# Mutants of a minibinder against an MBL fold metallo-hydrolase

The target is an MBL fold metallo-hydrolase.

Target sequence: MTITFLGTGTSQGVPVIACDCAVCHSQDPKDQRLRTSILISTNEQNIVIDTGPDFRQQMLRENVQRLDAVVFTHEHKDHVAGMDDIRAFNFKQKEDMNVFATDRVQEAIKREFPYIFSENKYPGVPLVRLNTISNQPFDINGIEFTPIDVMHYKMPVYGFRIKDFSYITDCNYIPPKEKDKIRGTKVLVIDALRKEKHISHFNLEEAIALIKEMEVEQAYLIHISHLFGKYADEMPKLPDGIELAYDGLKLTI

Starting binder sequence: SLAARQAALVARSMSLRDQIGAALGPLDDLLFVDAGIPLYDSILSKSDDADDGGGEAGARRRRLRRLRREYNSVMDQLRAVQRAMAQ

The two are predicted to dock like this:
């Protein structure tokens, strides 16, 4: 199973538009962070978690030739705004795109993209098959996803466990029962927005504490703000087994 | 018991989230967006010593800063209780 980090940045990305800070002016490609999303490649299938505003650019960068499913964590714009571009795969693959989302996320998608779900579709609209998920394991073509129900301030969002890989973004609190789904994971991806506390995301200290509590051997920090610092400065300071993710990073699991 | 303390901390965190949302008003929906928003950083971010100014805007900023401190404390205690329960 290959995990590709399509984007590792906050809702604003890095650089932040019109920001003059040293991180936003960095020449290091690892300080250029598209909105958070991952590609899972396994069993000759490609599955994207979240289609943010950079989805088109992310698909082109990784030269993705086939997409088999989209899974949504939640309905914020930085996670759904690029969904219209799935139409390229409809044309190439000559089939509907399977989208996996909660009822709440489906309602938001229908509101944002009403033309996709209209009774009288014009030719060339994206073709979507909605698959409702809940806090129960579900299957995508023989690949089992176990939802991890976490909190993003007031909003419940899903992380996902797939075999020995766990992916959680946009999280500031994990209920104890949901932590049991993470135990024994070989690789954990978790959000660490910045060093200072944030009401809706883990900060660095909180993310490190969770990784240690879960006894994870390999962890990657995602959803990184320009306030976190430069990759080159911050990566060497992290404890053993904890790495700062970057756009285009690939993991073999 | 740790379980009773966890339940109390969860309830208190929900109450504080509601109070923060009421104090933010229309801006509450923006808190699900990252911390790069300057207004969030000036109101909910790190500085307890920030000059809030006078009037209703200043009072609102002081209230939000107090609520933020209390919420962070509750969440730290909640995470500590959960770690203790996992032992």
């Amino acid at each position: 199973m290959t995990i590709t980090f399509l984007g590792t940045g906050t809702s604003q990305g890095v650089p932040v538009i019109a920001c003059d800070c040293a991180v936003c002016h960095s020449q290091d490609p690892k300080d250029q962070r598209l909105r958070t999303s991952i590609l899972i490649s396994t069993n000759e299938q490609n599955i994207v978690i979240d289609t943010g505003p950079d989805f088109r650019q992310q698909m082109l960068r990784e030269n993705v030739q086939r997409l088999d499913a989209v899974v949504f964590t939640h309905e914020h714009k930085d996670h759904v705004a690029g969904m219209d571009d799935i139409r390229a795969f409809n044309f190439k693959q000559k089939e509907d795109m399977n989208v996996f989302a909660t009822d709440r996320v489906q309602e938001a998608i229908k509101r944002e993209f009403p033309y996709i779900f209209s009774e009288n579709k014009y030719p060339g609209v994206p073709l979507v098959r909605l698959n409702t998920i809940s806090n129960q394991p579900f299957d995508i073509n023989g690949i089992e996803f176990t939802p991890i129900d976490v909190m993003h301030y007031k909003m419940p969002v899903y992380g996902f466990r797939i075999k020995d890989f766990s992916y959680i973004t946009d999280c500031n609190y994990i209920p104890p029962k949901e932590k049991d789904k993470i135990r024994g994971t070989k690789v954990l991806v978790i959000d660490a927005l910045r060093k200072e506390k944030h009401i809706s995301h883990f900060n660095l200290e909180e993310a490190i504490a969770l990784i240690k509590e879960m006894e994870v051997e390999q962890a990657y920090l995602i959803h990184i703000s320009h306030l976190f610092g430069k990759y080159a400065d911050e990566m060497p300071k992290l404890p053993d087994g904890i790495e700062l993710a970057y756009d285009g990073l690939k993991l073999t699991i | 018991s740790l379980a009773a303390r966890q339940a109390a901390l969860v309830a208190r965190s929900m109450s504080l989230r509601d109070q923060i949302g009421a104090a933010l008003g229309p801006l509450d929906d923006l808190l699900f967006v990252d911390a790069g928003i300057p207004l969030y950083d000036s109101i909910l971010s790190k500085s307890d010593d920030a000059d809030d100014g006078g009037g209703e805007a200043g009072a609102r900023r002081r209230r939000l800063r107090r609520l933020r401190r209390e919420y962070n404390s509750v969440m730290d205690q909640l995470r500590a209780v959960q770690r203790a329960m996992a032992q």

All structures and outcomes described here are computational predictions, and no binding has been measured.

## Mutant 1: F32L/R79H

F32L replaces an aromatic ring in binder helix 2 with an aliphatic side chain, and R79H puts a shorter, largely uncharged residue in helix 4. The starting design has no reliable placement on the target, so neither original residue has assignable contacts.

The pair is predicted to be deleterious, and the starting sequence remains the working design. The mutant cannot be placed reliably either, leaving no contacts to explain the result.

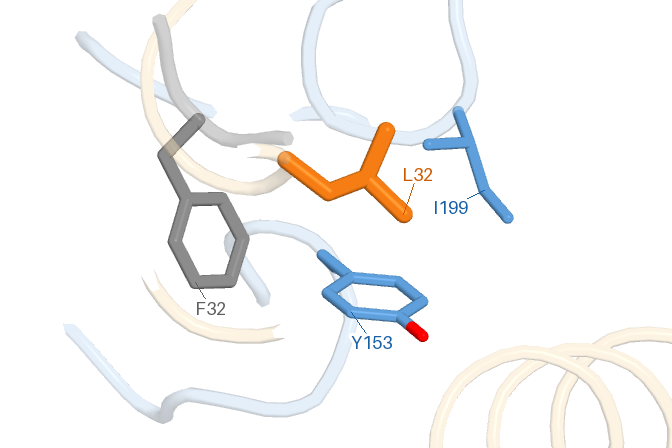
F32L near target Y153 and I199, with the old binder overlaid on the new pose, the old side chain in gray, the new in orange and target residues in blue. Each close-up shows one of several predicted models, with close polar atoms joined by dashes; some don't hold up in repeat predictions, and the text doesn't count them.

## Mutant 2: D28E

D28E lengthens an acidic side chain in binder helix 2 by one methylene group. With the working design's pose uncertain, the partners of D28 are unknown.

By the score this mutant is far superior, and it becomes the working design. The binder now takes up a defined pose, in which its E28 lies against target Y153 and K154, hydrogen bonding to the tyrosine and forming a salt bridge with the lysine. The added length probably lets the carboxylate reach partners that aspartate cannot engage together.

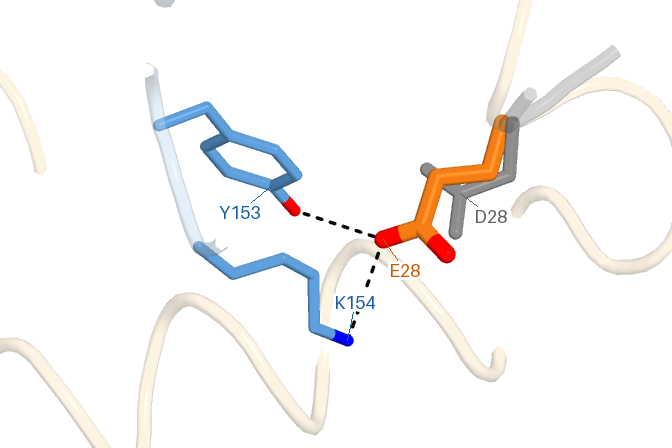
D28E beside target Y153 and K154.

## Mutant 3: F32I

In the working design, binder F32 rests among target H76, H152, Y153 and S200. F32I keeps this helix 2 position hydrophobic but exchanges the flat ring for a smaller, β-branched side chain.

The mutation is predicted to be strongly deleterious and is dropped. The binder no longer has a dependable pose. Hydrophobicity alone appears insufficient here, perhaps because the target's histidine and tyrosine rings pack best against another ring.

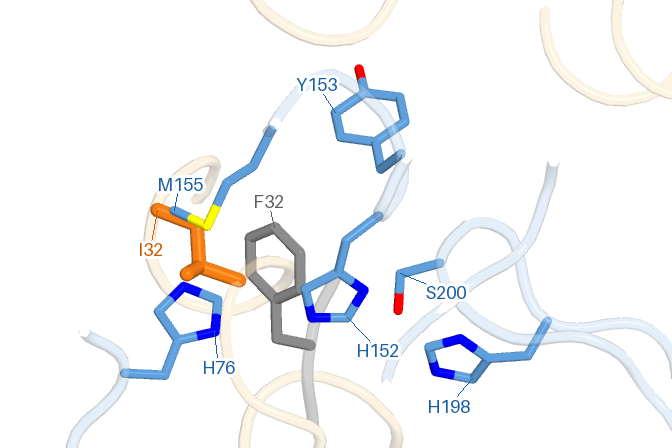
F32I overlaid on the working design's pose, with target H76, H152, Y153, M155, H198 and S200.

## Mutant 4: F32D/D76W

F32D substitutes a short acid for the same binder ring. D76W introduces a bulky indole in helix 4, where binder D76 forms a salt bridge with target K197 and lies near the like charge of target E206.

The mutant is far inferior by the score, and neither mutation is kept. Its position on the target is unresolved. Losing the ring and forcing a charge into its place is a plausible cause, but loss of the salt bridge may also contribute.

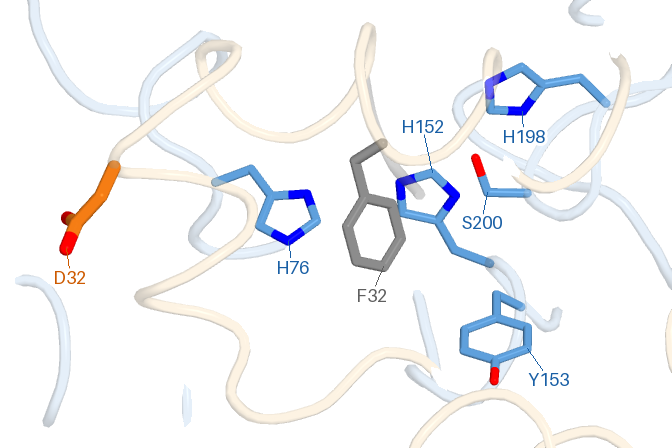
F32D overlaid on the working design's pose, with target H76, H152, Y153, H198 and S200.

## Mutant 5: F32Y/R68F

F32Y adds a hydroxyl to the binder ring that contacts target H76, H152, Y153 and S200. R68F replaces a helix 4 arginine that has no consistent partner on the target.

Together the mutations are predicted to be strongly beneficial, and both join E28 in the working design. Binder Y32 contacts target H76, H152, Y153 and M155 and hydrogen bonds to the backbone of target K154, while binder F68 settles against target I199. Elsewhere, binder D34 gains hydrogen bonds with target S11 and Q12, although binder Y40 loses its bond to the target I199 backbone. Both a polar anchor for the ring and added hydrophobic contact could help, and their shares cannot be separated.

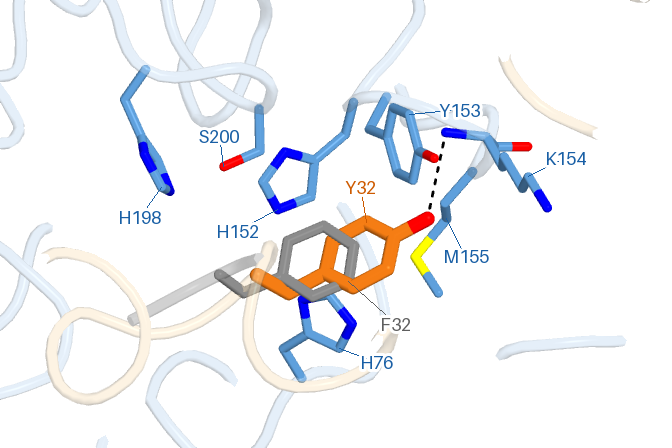
F32Y among target H76, H152, Y153, K154, M155, H198 and S200.

## Mutant 6: D34Q/Y71V

D34Q lengthens and neutralizes a binder helix 3 residue that is hydrogen bonded to the target loop of T10, S11 and Q12, partly through the loop's backbone. Y71V shrinks a helix 4 residue lying against target I199.

The score places this mutant far below the working design, which is retained. Binder Q34 still touches target T10 and Q12 but trades the loop's hydrogen bonds for a bond to target S225. Binder V71 keeps contact with target I199, while binder L31 and I37 lose interactions with target H198. The loop probably suits a short carboxylate, though the smaller residue at binder position 71 may add to the loss.

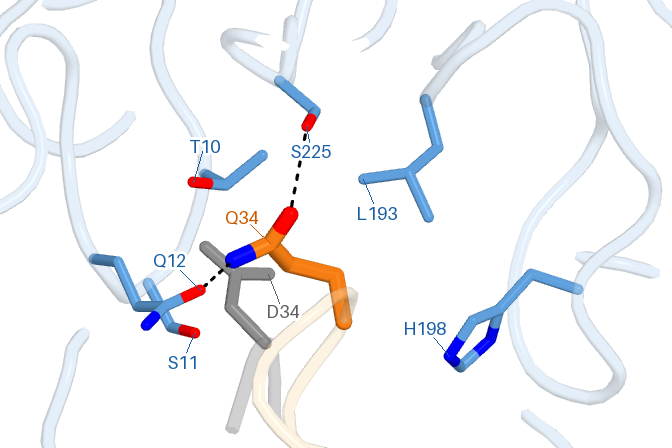
D34Q with target T10, S11, Q12, L193, H198 and S225.

## Mutant 7: L31F/D34H

Binder L31, in helix 2, sits against target Y153 and I199, and its backbone hydrogen bonds to target H198 and S200. L31F enlarges it, while D34H puts an imidazole in place of the carboxylate at the target's T10–Q12 loop.

A strongly deleterious effect is predicted, and the pair is set aside. No trustworthy pose emerges. Phenylalanine may crowd the leucine site, or histidine may fail to reproduce the loop's hydrogen bonds, but neither possibility is tested alone.

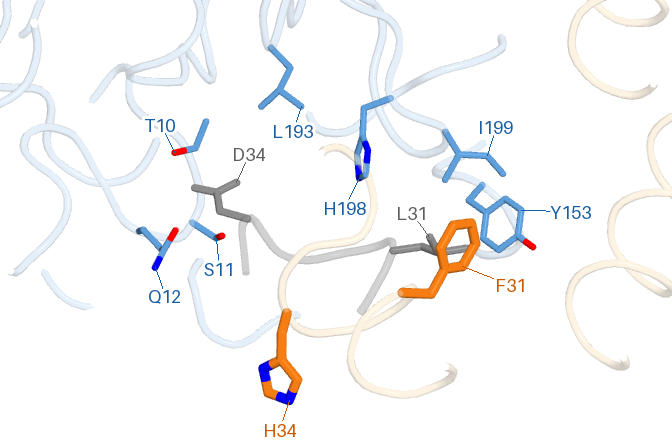
L31F/D34H overlaid on the working design's pose, with target T10, S11, Q12, Y153, L193, H198 and I199.

## Mutant 8: L78Q

L78Q places a polar amide in binder helix 4, where the leucine lies against the ring of target Y173.

This single mutation is predicted to be highly deleterious and is not carried forward. Binder Q78 only grazes target L127, and binder Q82 also stops packing against target Y173. Farther away, binder I37 and Y40 lose contact with target L227 and I199, respectively. These scattered losses suggest that the nonpolar contact made by L78 helps seat the binder as a whole.

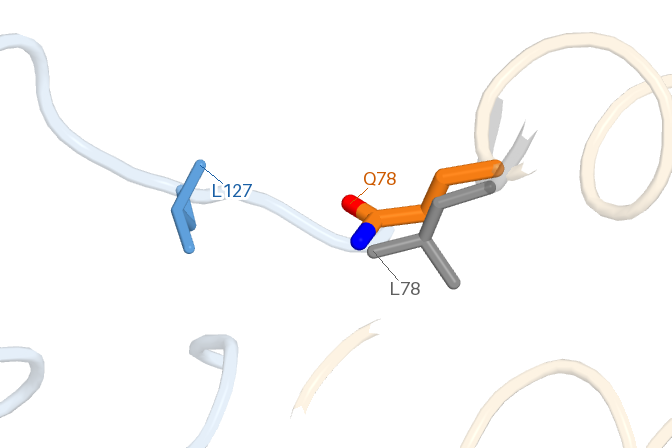
L78Q with target L127, the old binder overlaid on the new pose.

## Mutant 9: L31K

L31K introduces a long, positively charged side chain where the binder's leucine meets target Y153 and I199.

The mutant is markedly inferior by the score, so leucine stays. The binder shifts, and the backbone of its K31 now hydrogen bonds to target H76. Binder Y32 gains a backbone bond with target K77, but binder E28 loses its hydrogen bond and packing with target Y153. The cost of burying a charge on this nonpolar patch probably drives the rearrangement.

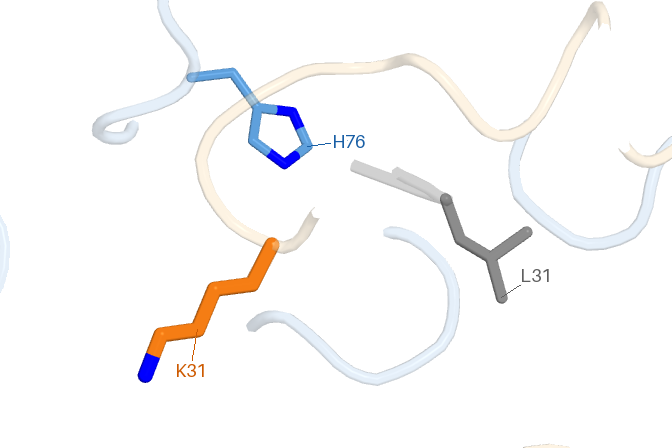
L31K with target H76, the old binder overlaid on the new pose.

## Mutant 10: L31E/Q82E

L31E places a negative charge at the binder position that contacts target Y153 and I199. Q82E makes an acid of a helix 4 amide that hydrogen bonds to target Y173 and rests against that residue and target P176.

The combination is predicted to be strongly deleterious, leaving the working design unchanged. Binder E82 preserves the glutamine's contacts, whereas binder E31 merely brushes target H76. The pose moves, separating binder E28 from target Y153 and bringing binder D34 near the like charge of target D78. The resemblance to L31K suggests that position 31 tolerates charge of either sign poorly, although Q82E is not tested alone.

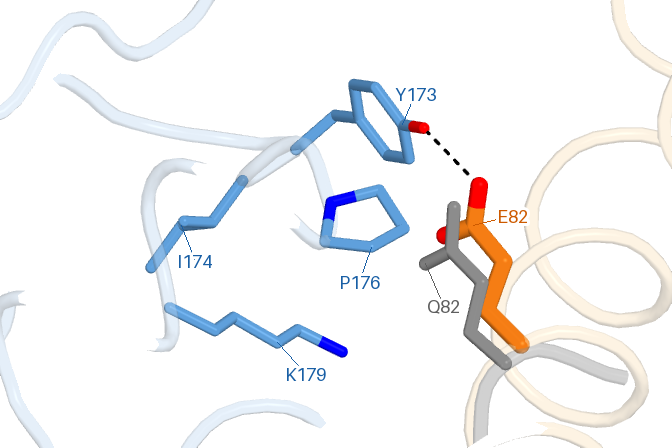
Q82E beside target Y173, I174, P176 and K179.

## Mutant 11: I37N/N72Q

I37N makes a polar residue of the binder helix 3 isoleucine that touches target H198 and L227. N72Q extends a helix 4 amide lying against target K197.

By the score the result is far inferior, and both mutations are discarded. The binder cannot be positioned with confidence. Removing a hydrophobic contact is the larger chemical change and a plausible cause, but the longer amide cannot be excluded.

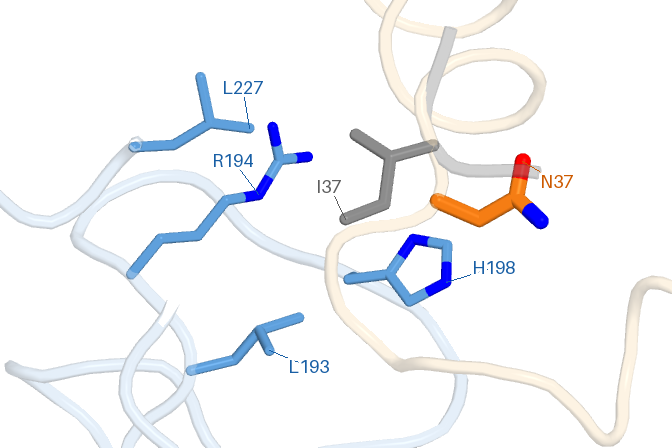
I37N overlaid on the working design's pose, with target L193, R194, H198 and L227.

## Mutant 12: Y32S/N72L

Y32S removes the binder ring that contacts target H76, H152, Y153 and M155 and bonds to the target K154 backbone. N72L makes the binder residue beside target K197 nonpolar.

This pair is predicted to be highly deleterious and is not adopted. Binder S32 reaches only target H152, and binder L31, D34 and I37 also lose interactions. Binder L72 keeps contact with target K197 and adds target I199. Serine probably leaves the aromatic site underfilled, consistent with F32I, while the separate effect of N72L is unknown.

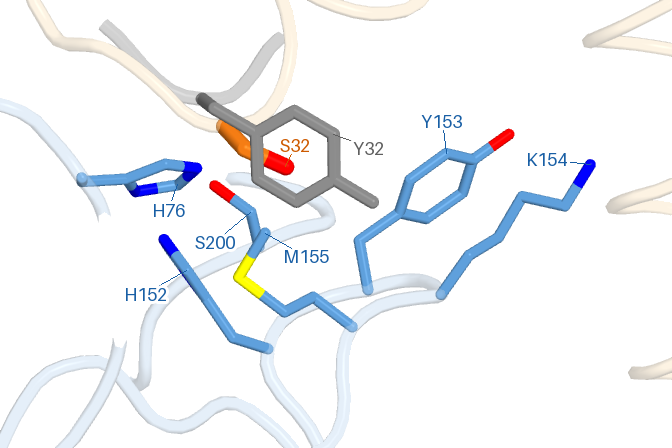
Y32S among target H76, H152, Y153, K154, M155 and S200.

## Mutant 13: Q82D

Q82D shortens and charges the binder helix 4 residue that lies against target Y173 and P176 and hydrogen bonds to the tyrosine.

The mutation is predicted to be about neutral, and the working design keeps Q82. Binder D82 makes the same contacts, and binder Y40 gains one with target K197. Either polar side chain seems able to satisfy the target's tyrosine.

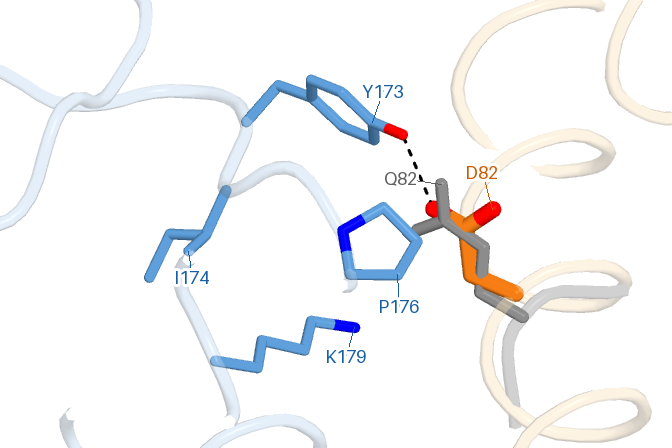
Q82D beside target Y173, I174, P176 and K179.

## Mutant 14: R17M/Q82D

R17M removes a positive charge from binder helix 1, where the arginine lies along target Y153 and K154 and its backbone hydrogen bonds to the lysine. Q82D again alters the binder residue facing target Y173 and P176.

The mutant is superior by the score, and both mutations enter the working design. Binder M17 and D82 retain their predecessors' contacts, and binder Y71 gains a hydrogen bond to target N172. Because Q82D alone is about neutral, the gain points to R17M, at least in the presence of D82. Methionine may preserve the packing while relieving repulsion from target K154.

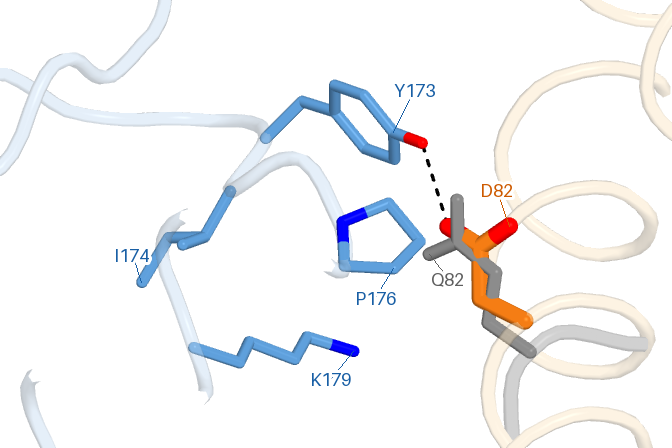
Q82D in the double mutant, with target Y173, I174, P176 and K179.

## Mutant 15: Y40I/D76S

Y40I removes a binder helix 3 ring that covers target H198 and I199. D76S neutralizes the binder acid that pairs with target K197 close to target E206.

The prediction is that the pair is deleterious, so Y40 and D76 remain. Binder I40 makes only glancing contact with target H198, and binder S76 holds target K197 by a hydrogen bond instead of a salt bridge. Either change could outweigh the new contact between binder R79 and target F202.

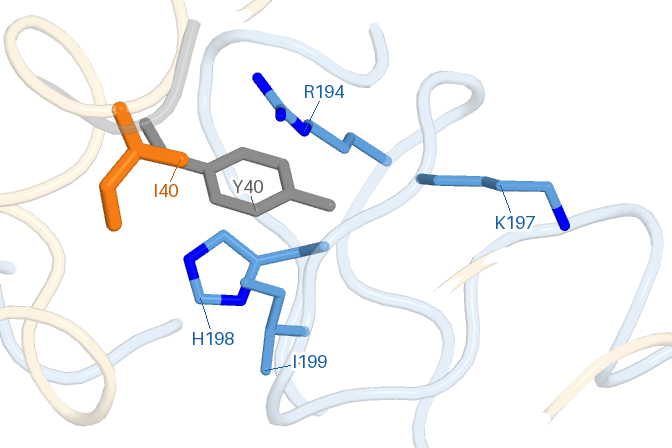
Y40I near target R194, K197, H198 and I199.

## Mutant 16: F68D/D76E

F68D replaces the binder ring on target I199 with a short acid. D76E, also in helix 4, lengthens the salt-bridge partner of target K197.

The mutant proves far inferior by the score and is not kept. Binder D68 scarcely reaches target I199, and binder E76 has no persistent partner. Binder D34 also loses hydrogen bonds to target T10 and S11 while gaining one to target H201. Lost hydrophobic cover and a misplaced carboxylate may both unsettle the interface.

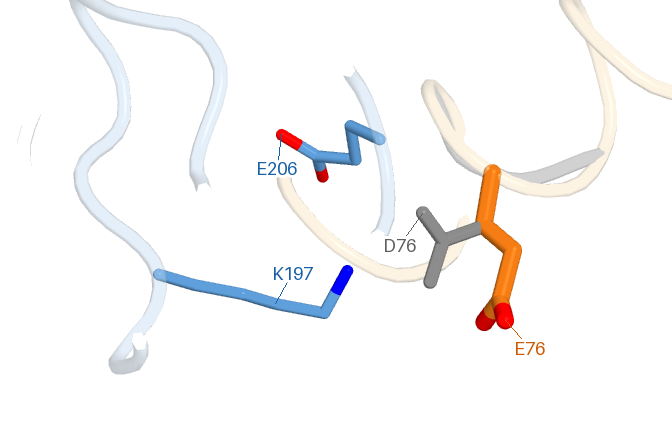
D76E with target K197 and E206.

## R17M/D28E/F32Y/R68F/Q82D and the target's preferences

The best design overall is mutant 14, which is far superior to the start by the score and has a confidently predicted interface.

Final binder sequence: SLAARQAALVARSMSLMDQIGAALGPLEDLLYVDAGIPLYDSILSKSDDADDGGGEAGARRRRLRRLFREYNSVMDQLRAVDRAMAQ

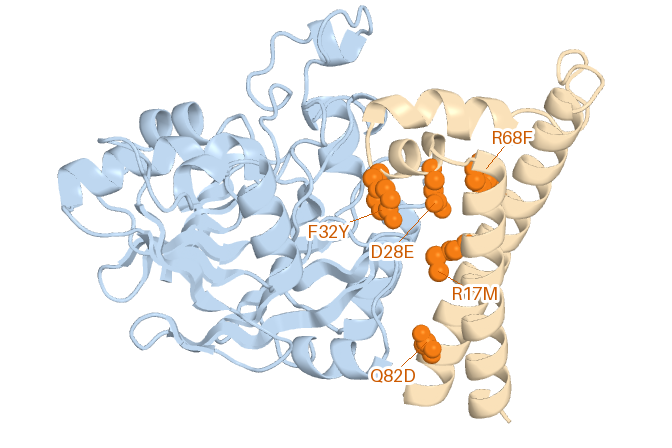
The final complex, with the target in pale blue, the binder in pale orange and side chains that differ from the start as orange spheres.

The predictions favor a binder that surrounds target Y153 and K154. This calls for glutamate at binder position 28, leucine at 31 and an aromatic ring at 32, which is tyrosine in the best design. Methionine appears preferable to arginine at 17. In helix 4, nonpolar L78 is favored against target Y173, while binder position 82 accepts glutamine or aspartate.

Other preferences rest on paired mutations and are less certain. They include binder D34 at the target's T10–Q12 loop, a hydrophobic residue at binder position 37, aromatic rings at 40, 68 and 71 around target I199, and aspartate at 76 opposite target K197. Binder D41 and R79 form modelled salt bridges with target R194 and E206, respectively, but are not tested individually.

The predictions argue most clearly against shortening the acid at binder position 28, placing a charge at 31, removing the ring at 32 or putting a polar amide at 78.